Substitutions in an antibody Fv designed against CspD

The starting design was an antibody Fv modelled against the cold shock-like protein CspD, sitting across an aromatic face of the target's strands and the loops beside it. All structures and binding outcomes described here were computed, not measured.

CspD sequence: MDIGIVKWFNNVKGFGFITSDVCEGDIFAHFSEIQAEGYRSLKVGQKVQFELVQGERGASASNITPISEKTL

Starting Fv: VH: EVQLVQSGAEVKKPGASVKVSCKASGYNIILYDAHWVRQAPGQGLEWIGGIILIIDEIVYRRKFQGRVTMTADTSTSTVYMELSSLRSEDTAVYYCARLLSSPDGGVWGQGTLVTVSS VL: DVQVTQSPSSLSASVGDRVTITCRSSQSTDSGENPSYISWYLHKPGKAPQLLIYEASNRASGVPDRFSGSGSGTDFTLTISSLQPEDFATYYCMQETRDSYTFGQGTKVEIK

Structure prediction before any mutation:
């Protein structure tokens, strides 16, 4: 499991990209990979946990889990 | 540098077809949207349709359904729009563009004039 | 089909004027958590359209601060706080939905 930051996510098309130190390029994120109940979306700057998958079309993220940050 | 470069002006007769190309550089066309928008003389901008390869999506505006085909060749980083059964009202400047709302959106080709006349 | 109506269709203004253009859509794309997918474009004859605003209120890279966007639901506004000589153009709003991209009819901003 790797950690990344949402670069952008378009909620009407259900996809966007994640950036992470584990990959030099943008990492494709599809709404179907978001591990959440109800409406599956991401926001710019959101931290996520994910599995990096390398495919013929490039890097993608699976099992995307939003990371909650608590203010101390 | 992200760039979209379109094929040159075309003159066609009614009933013919036209195929306009849009060569992308500076990015992977599989990952981003490609749309076609036209402007007829004295008219506003009109969306024709678009293709987003990574999500296997092709959508045409209903007005053009049955007359338009959009394709892509990833080996040449080129997208195409073919419009058939041309009419005089199809005379317009045709643009390829990335329209999807994102920080990376708003990239347009230079436009291709298509003239349909007898 | 989504319908998008701009107002006014044209206006005359002088350099330094504040200009306001409105965009009304027949269909909202926003919800409490999601941005409004409304963009604003500037278009000059012989040139490709230029993105000014995306997601209703975000300026695109390189767009001057005098351009701002606001609104929600079905009603959106582009404001030019102090019109410059290079701002005389036709402006379009565009709404993105799941299966369509709909431009308003345009607003031509002319020198007075």
């Amino acid at each position: 499991m790797d950690i990344g930051i949402v670069k952008w996510f378009n909620n009407v098309k259900g996809f966007g990209f994640i950036t992470s130190d584990v990959c030099e390029g943008d990492i494709f994120a599809h709404f179907s990979e978001i591990q959440a109940e109800g409406y599956r979306s991401l926001k710019v700057g959101q931290k996520v946990q994910f599995e990096l998958v390398q495919g013929e079309r490039g890097a993608s993220a699976s099992n995307i889990t939003p990371i909650s940050e608590k203010t101390l | 540098e992200v760039q979209l470069v379109q094929s040159g002006a075309e003159v066609k007769k009614p009933g013919a077809s036209v195929k306009v190309s849009c060569k992308a550089s500076g990015y992977n066309i599989i990952l981003y949207d490609a749309h076609w928008v036209r402007q007829a003389p004295g008219q506003g901008l009109e969306w024709i349709g678009g293709i987003i390869l990574i999500i296997d999506e092709i959508v045409y505006r209903r007005k053009f359904q049955g007359r338009v085909t959009m394709t892509a060749d990833t080996s040449t980083s080129t997208v195409y729009m073919e419009l058939s059964s041309l009419r005089s009202e199809d005379t317009a400047v045709y643009y390829c563009a990335r329209l999807l709302s994102s920080p990376d959106g708003g990239v347009w080709g230079q436009g291709t004039l298509v003239t349909v006349s007898s | 089909d989504v319908q998008v109506t701009q107002s006014p269709s044209s206006l005359s203004a002088s350099v330094g004027d504040r200009v306001t253009i409105t965009c009304r859509s027949s269909q909202s794309t926003d919800s409490g958590e999601n941005p409004s997918y409304i963009s604003w474009y500037l278009h000059k004859p012989g040139k490709a359209p230029q993105l000014l605003i995306y997601e209703a209120s975000n300026r695109a890279s390189g767009v001057p601060d005098r351009f701002s966007g606001s609104g929600s639901g079905t009603d959106f506004t582009l404001t030019i706080s102090s019109l410059q000589p290079e701002d005389f153009a036709t402006y379009y709003c565009m709404q993105e939905t799941r299966d369509s991209y709909t431009f308003g009819q345009g607003t031509k901003v002319e020198i007075k």

Numbering runs sequentially along each chain, and antibody residues are marked VH or VL. VH Leu100 lay against the target's Trp8, Asn10, Lys13 and Phe15. CDR-H1 reached Trp8 and Phe17, while CDR-H2 isoleucines covered Phe15 and Phe28. VH Asp56, Glu57 and Asp104 formed salt bridges with target Arg57, Lys13 and Lys7, respectively. VL met the target from Asn10 to Lys13 and at Tyr39.

The VH L31I/S101D mutant was predicted to bind on par with the starting design, which remained the incumbent, or best design so far. VH Ile31 rested on target Phe17 as leucine had. The hydrogen bond from VH position 101 to target Asn10 used the backbone, which may explain why it survived a new side chain.

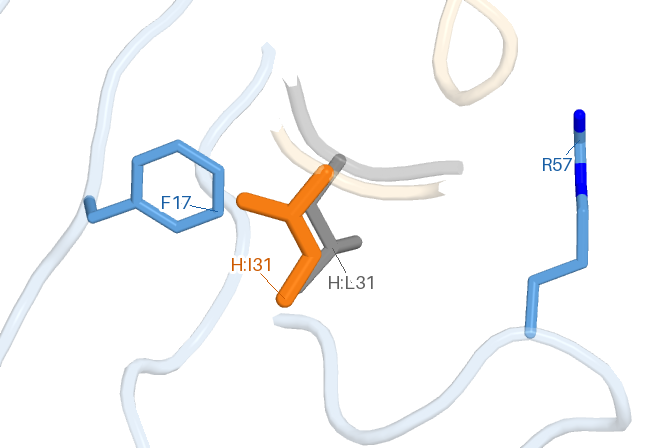
VH L31I is shown with the old side chain gray, the new one orange, and target Phe17 and Arg57 blue. Throughout, dashed lines are the polar contacts of just the one model drawn; only those that persist from model to model count as bonds in the text.

Incorporating VH Y32R/I55G reduced predicted affinity. VH Tyr32 had covered target Trp8 and Phe17, and VH Ile55 had covered Phe15 and Phe28. The mutant could not be placed reliably, but trading a ring for a charge and deleting a hydrophobic side chain plausibly suited this aromatic surface poorly.

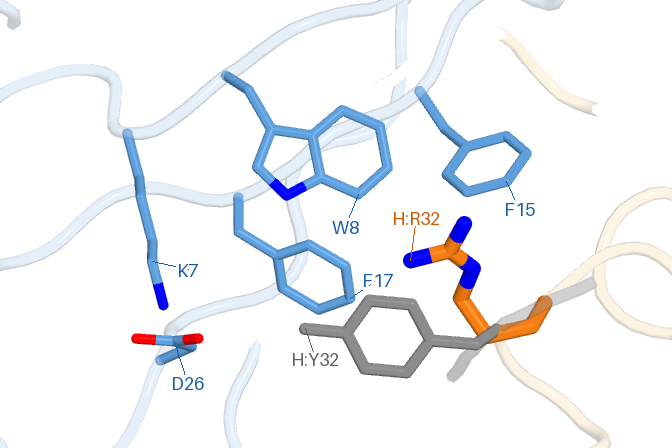
VH Y32R is shown with target Trp8, Phe15 and Phe17.

For VH I30E/S102N, computed affinity rose, and this mutant became the incumbent. VH Glu30 only grazed target Arg57, where isoleucine had packed, and VH Asn102 kept serine's contact with Trp8. VH Asp104 lost its hydrogen bond to Trp8. These contacts did not explain the gain.

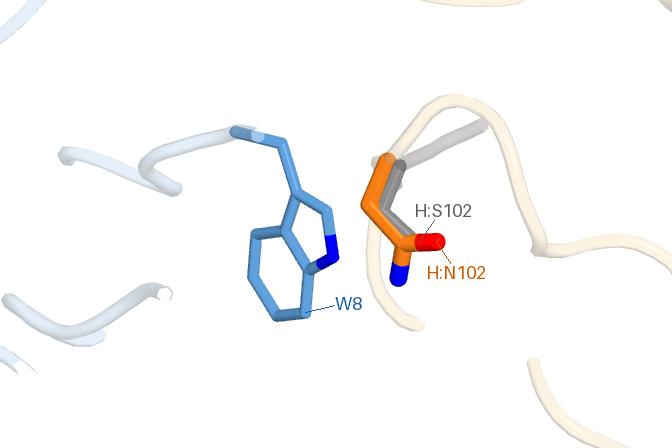
VH S102N is shown beside target Trp8.

With VH L31N, modelled binding persisted about unchanged, and the incumbent stayed. Asparagine lay against target Phe17 as leucine had, suggesting that this CDR-H1 position did not need a hydrophobic side chain. Nearby, VH Ile54 exchanged packing against target Arg57 for Phe17.

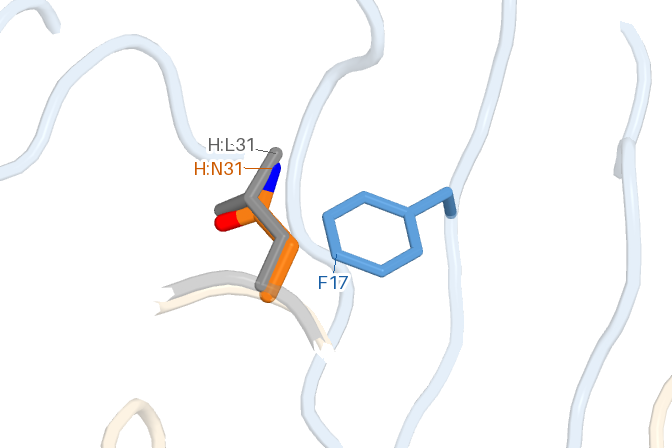
VH L31N is shown beside target Phe17.

The VL G32P mutant was predicted to bind more strongly and was carried forward. Glycine had made no steady contact, whereas proline met target Tyr39. VL Pro35 gained packing against target Asn11 and Val12, and VL Tyr37 against Asn10, although VL Asn34 lost its packing against Asn11. Proline restricts a backbone that glycine leaves flexible, so it may have settled CDR-L1 into a better-fitting shape.

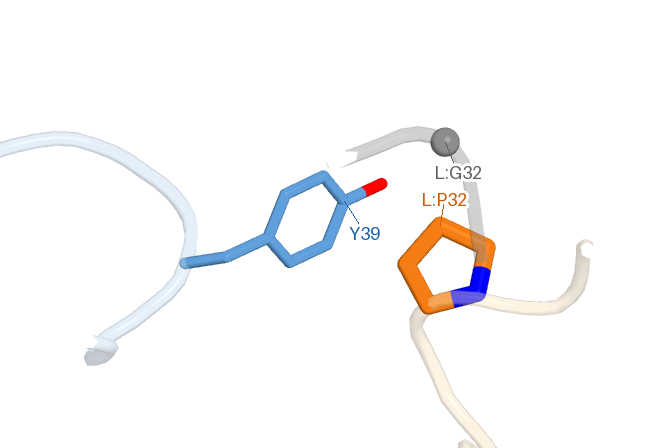
VL G32P is shown near target Tyr39, with the old binder laid onto the new pose.

Incorporating VH L31N/I55L with VL N58I made little difference to predicted affinity, so none was kept. VH Asn31 still touched target Phe17. VH Leu55 held Phe15 but lost isoleucine's contact with Phe28, an apparently tolerable change of branching. VL position 58, in CDR-L2, made no steady contact with either side chain.

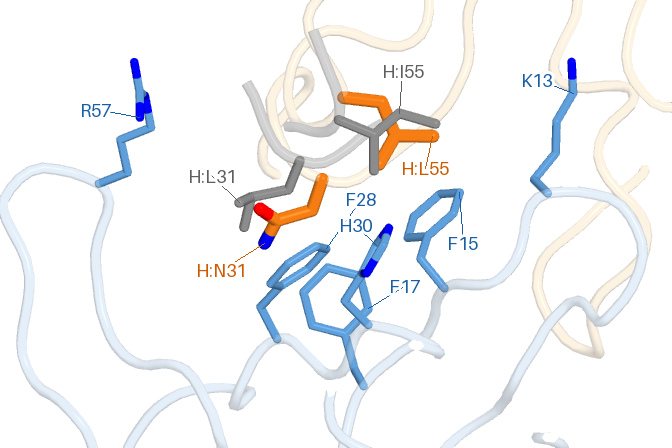
VH L31N/I55L is shown with target Phe15, Phe17 and Phe28.

For VL E96D/R98F, computed affinity fell far below the incumbent's. In CDR-L3, VL Glu96 had hydrogen-bonded to target Asn10 and touched Val12, while VL Arg98 had made a backbone hydrogen bond to Lys13. No dependable pose emerged for the mutant. The shorter aspartate might have failed to reach Asn10, or phenylalanine might have disturbed the loop.

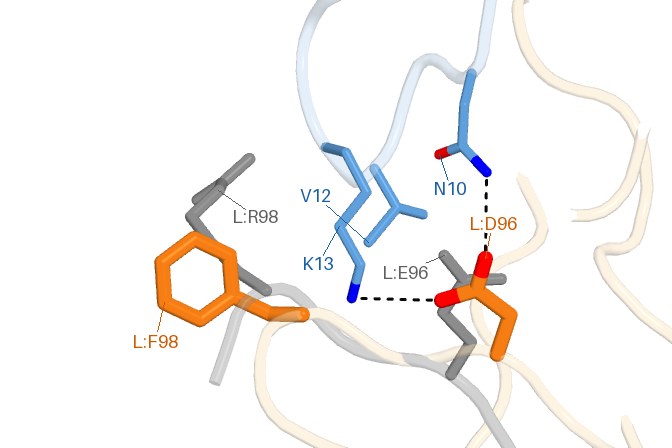
VL E96D/R98F is shown with target Asn10, Val12 and Lys13.

With VH L31Y and VL P32V/E96L, modelled binding deteriorated. VH Tyr31 kept the contact with target Phe17, but VL Val32 scarcely reached Tyr39, where proline had packed. VL Leu96 still touched target Val12 but had no polar group to bond with Asn10, and VH Ser101 also lost its bond there. Losing these Asn10 partners was a plausible cost, though no substitution was isolated.

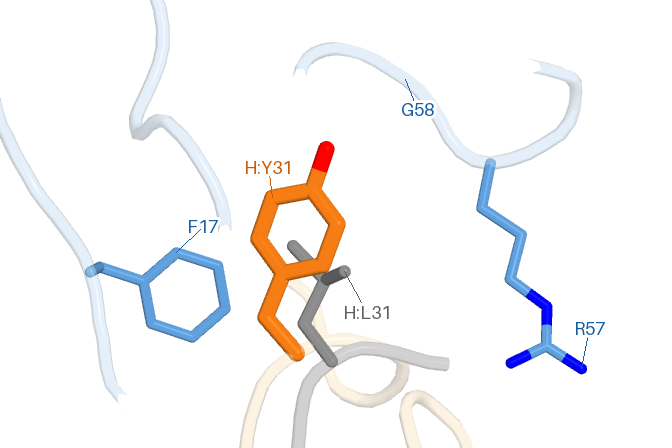
VH L31Y is shown with target Phe17, Arg57 and Gly58.

The mutant combining VH Y32F and VL E33D was predicted to bind more weakly than the incumbent. VH Phe32, lacking only a hydroxyl, failed to keep tyrosine's contact with target Trp8. VL Asp33 gained a contact with Tyr39 that glutamate had lacked, but other VL packing against Asn10, Asn11 and Val12 disappeared. The losses may have outweighed the gain.

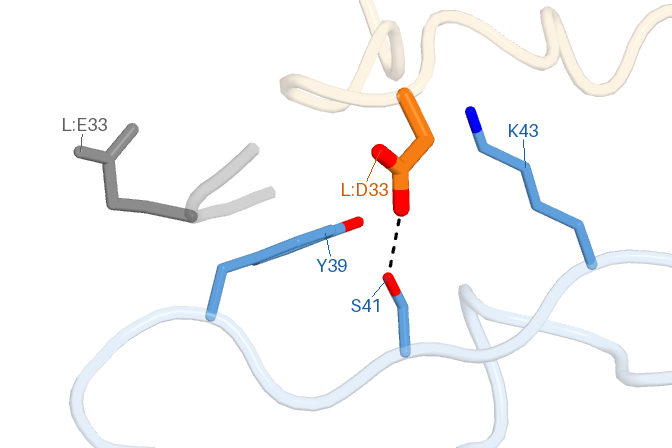
VL E33D is shown with target Tyr39, Ser41 and Lys43, with the old binder laid onto the new pose.

Incorporating VH L31N alone, now alongside VL Pro32, again left predicted affinity about level, and the incumbent stayed. The contact with target Phe17 persisted, consistent with a tolerant position.

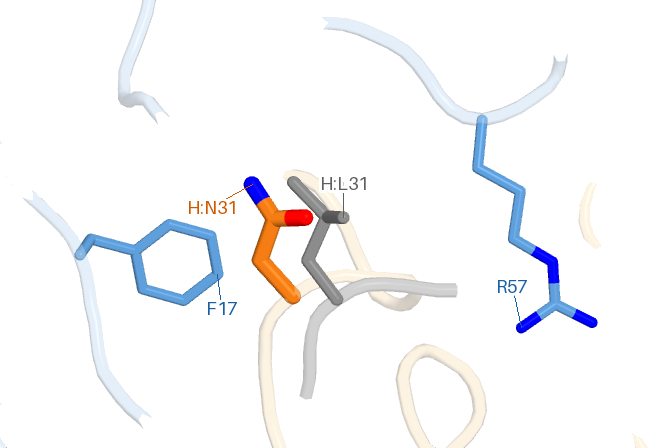
VH L31N is shown with target Phe17 and Arg57.

For VH E30I/L31N with VL N58I, computed affinity rose, giving a new incumbent. The restored VH Ile30 only brushed target Arg57, as glutamate had, VH Asn31 stayed against Phe17, and VL Ile58 made no steady contact. The contacts offered no explanation. VH L31N had been neutral alone, so the gain could be assigned only to the combination.

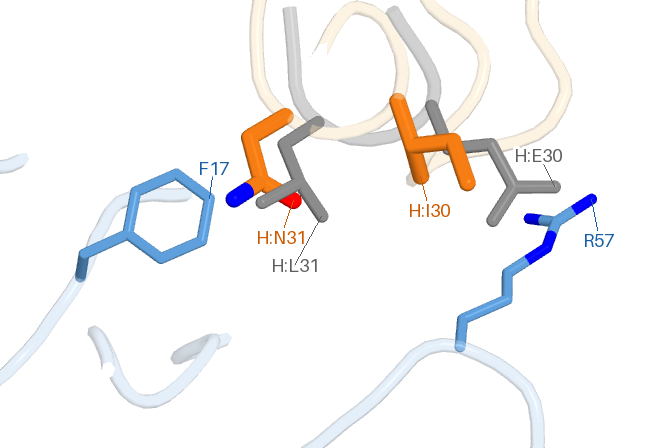
VH E30I/L31N is shown with target Phe17 and Arg57.

With VH D56Q/L100H, modelled binding deteriorated sharply. Neutral VH Gln56 could not keep aspartate's salt bridge to target Arg57, and the backbone bonds from VH Leu53 and Ile54 to that arginine vanished too. VH His100 gained a hydrogen bond to target Asn10 and still touched Trp8, but lost leucine's packing against Lys13 and Phe15. The salt bridge to target Lys7 also broke. A new polar bond apparently could not repay so much lost packing and charge pairing.

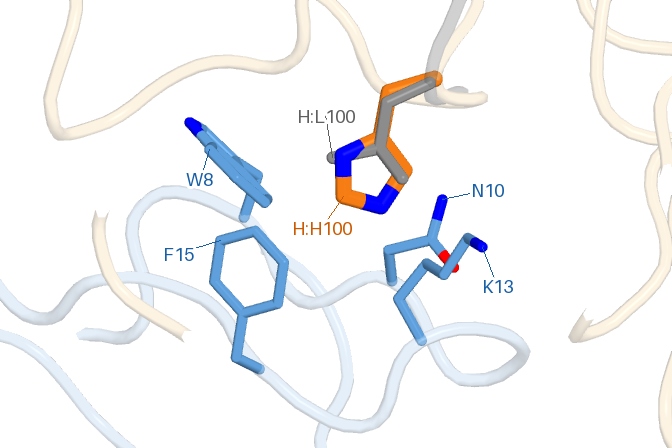
VH L100H is shown with target Trp8, Asn10, Lys13 and Phe15.

The VH I54V mutant was predicted to bind on par with the incumbent and was not kept. Valine, smaller but similarly branched and hydrophobic, preserved the packing against target Phe15 and Phe28 and the backbone bond to Arg57.

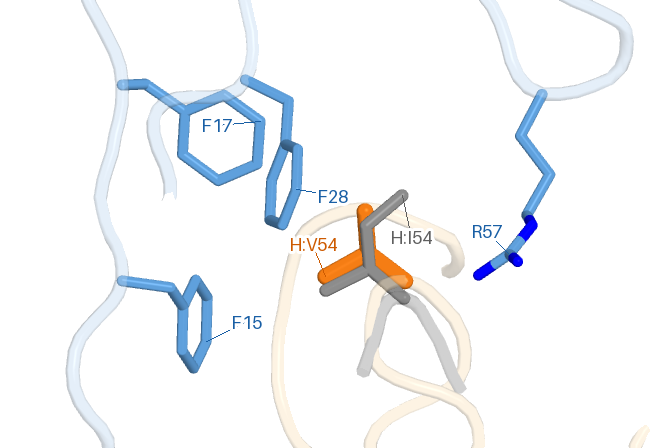
VH I54V is shown with target Phe15, Phe28 and Arg57.

Incorporating VH I55R reduced predicted affinity. Arginine still lay against target Phe15 and Phe28 and added a hydrogen bond to the Lys13 backbone. However, that lysine lost its salt bridge with VH Glu57 and its packing with VH Ile52. A new positive charge nearby probably disturbed these interactions.

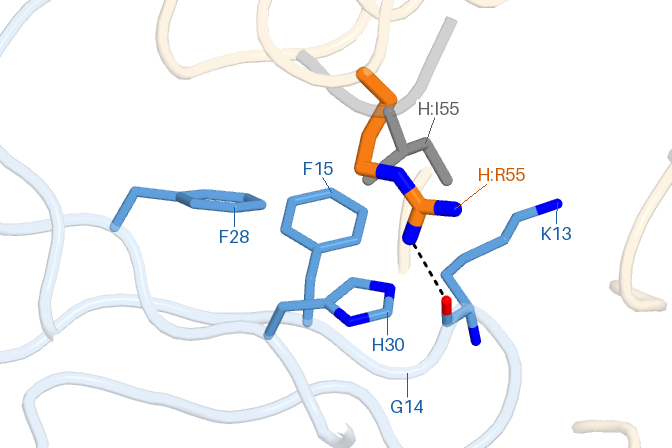
VH I55R is shown with target Lys13, Phe15 and Phe28.

For VH I54D with VL P32G/Y37S, computed affinity fell. VH Asp54 kept target Phe15 but lost Phe28 and the backbone bond to Arg57. VL Ser37 lacked tyrosine's reach, losing the hydrogen bonds to target Asn11 and most contact with Val12. VL Gly32 only grazed target Tyr39, as proline by then did, but may have loosened the loop. Any of these changes could have contributed.

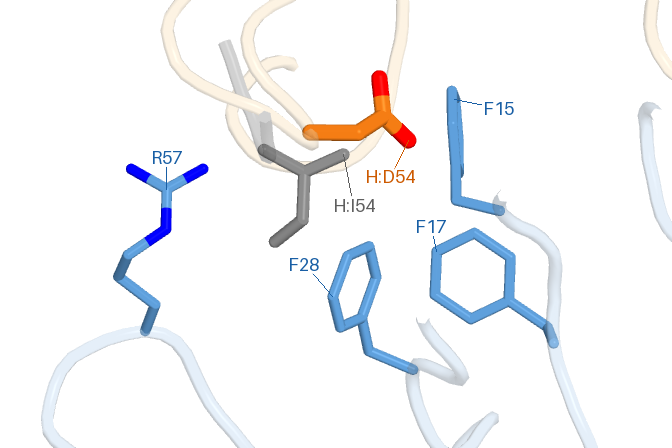
VH I54D is shown with target Phe15, Phe28 and Arg57.

The best design overall carried VH L31N/S102N and VL G32P/N58I, with VH position 30 back at isoleucine. It was predicted to bind far better than the start, with a confidently modelled interface.

Final Fv: VH: EVQLVQSGAEVKKPGASVKVSCKASGYNIINYDAHWVRQAPGQGLEWIGGIILIIDEIVYRRKFQGRVTMTADTSTSTVYMELSSLRSEDTAVYYCARLLSNPDGGVWGQGTLVTVSS VL: DVQVTQSPSSLSASVGDRVTITCRSSQSTDSPENPSYISWYLHKPGKAPQLLIYEASIRASGVPDRFSGSGSGTDFTLTISSLQPEDFATYYCMQETRDSYTFGQGTKVEIK

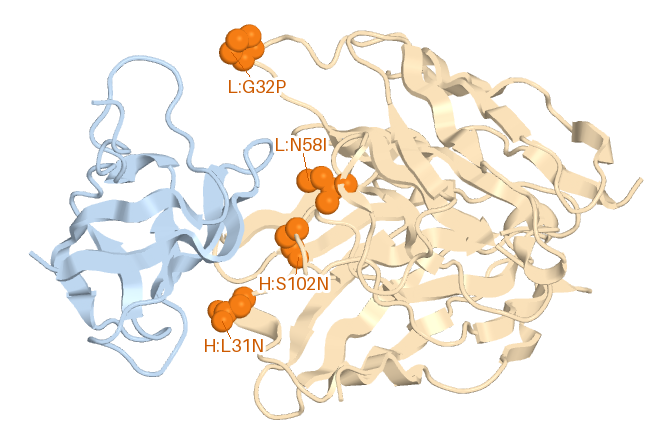
The final complex is shown with CspD pale blue, the Fv pale orange, and side chains that differ from the start as orange spheres.

The predictions favored hydrophobic cover for the target's Trp8, Phe15 and Phe28, supplied by aliphatic side chains at VH 52, 54, 55 and 100 and tyrosine at VH 32. Around that patch, they favored acids at VH 56, 57 and 104 facing target Arg57, Lys13 and Lys7, with VL Glu96 and Tyr37 bonding to Asn10 and Asn11. Proline at VL 32 was the only substitution to improve predicted binding alone, while VH 31 tolerated polar or aliphatic residues. The predictions disfavored arginine at VH 55 and, on evidence from combined substitutions only, putting charge against the aromatic patch, neutralizing VH Asp56, or shortening the side chains that reached target Asn10 and Asn11.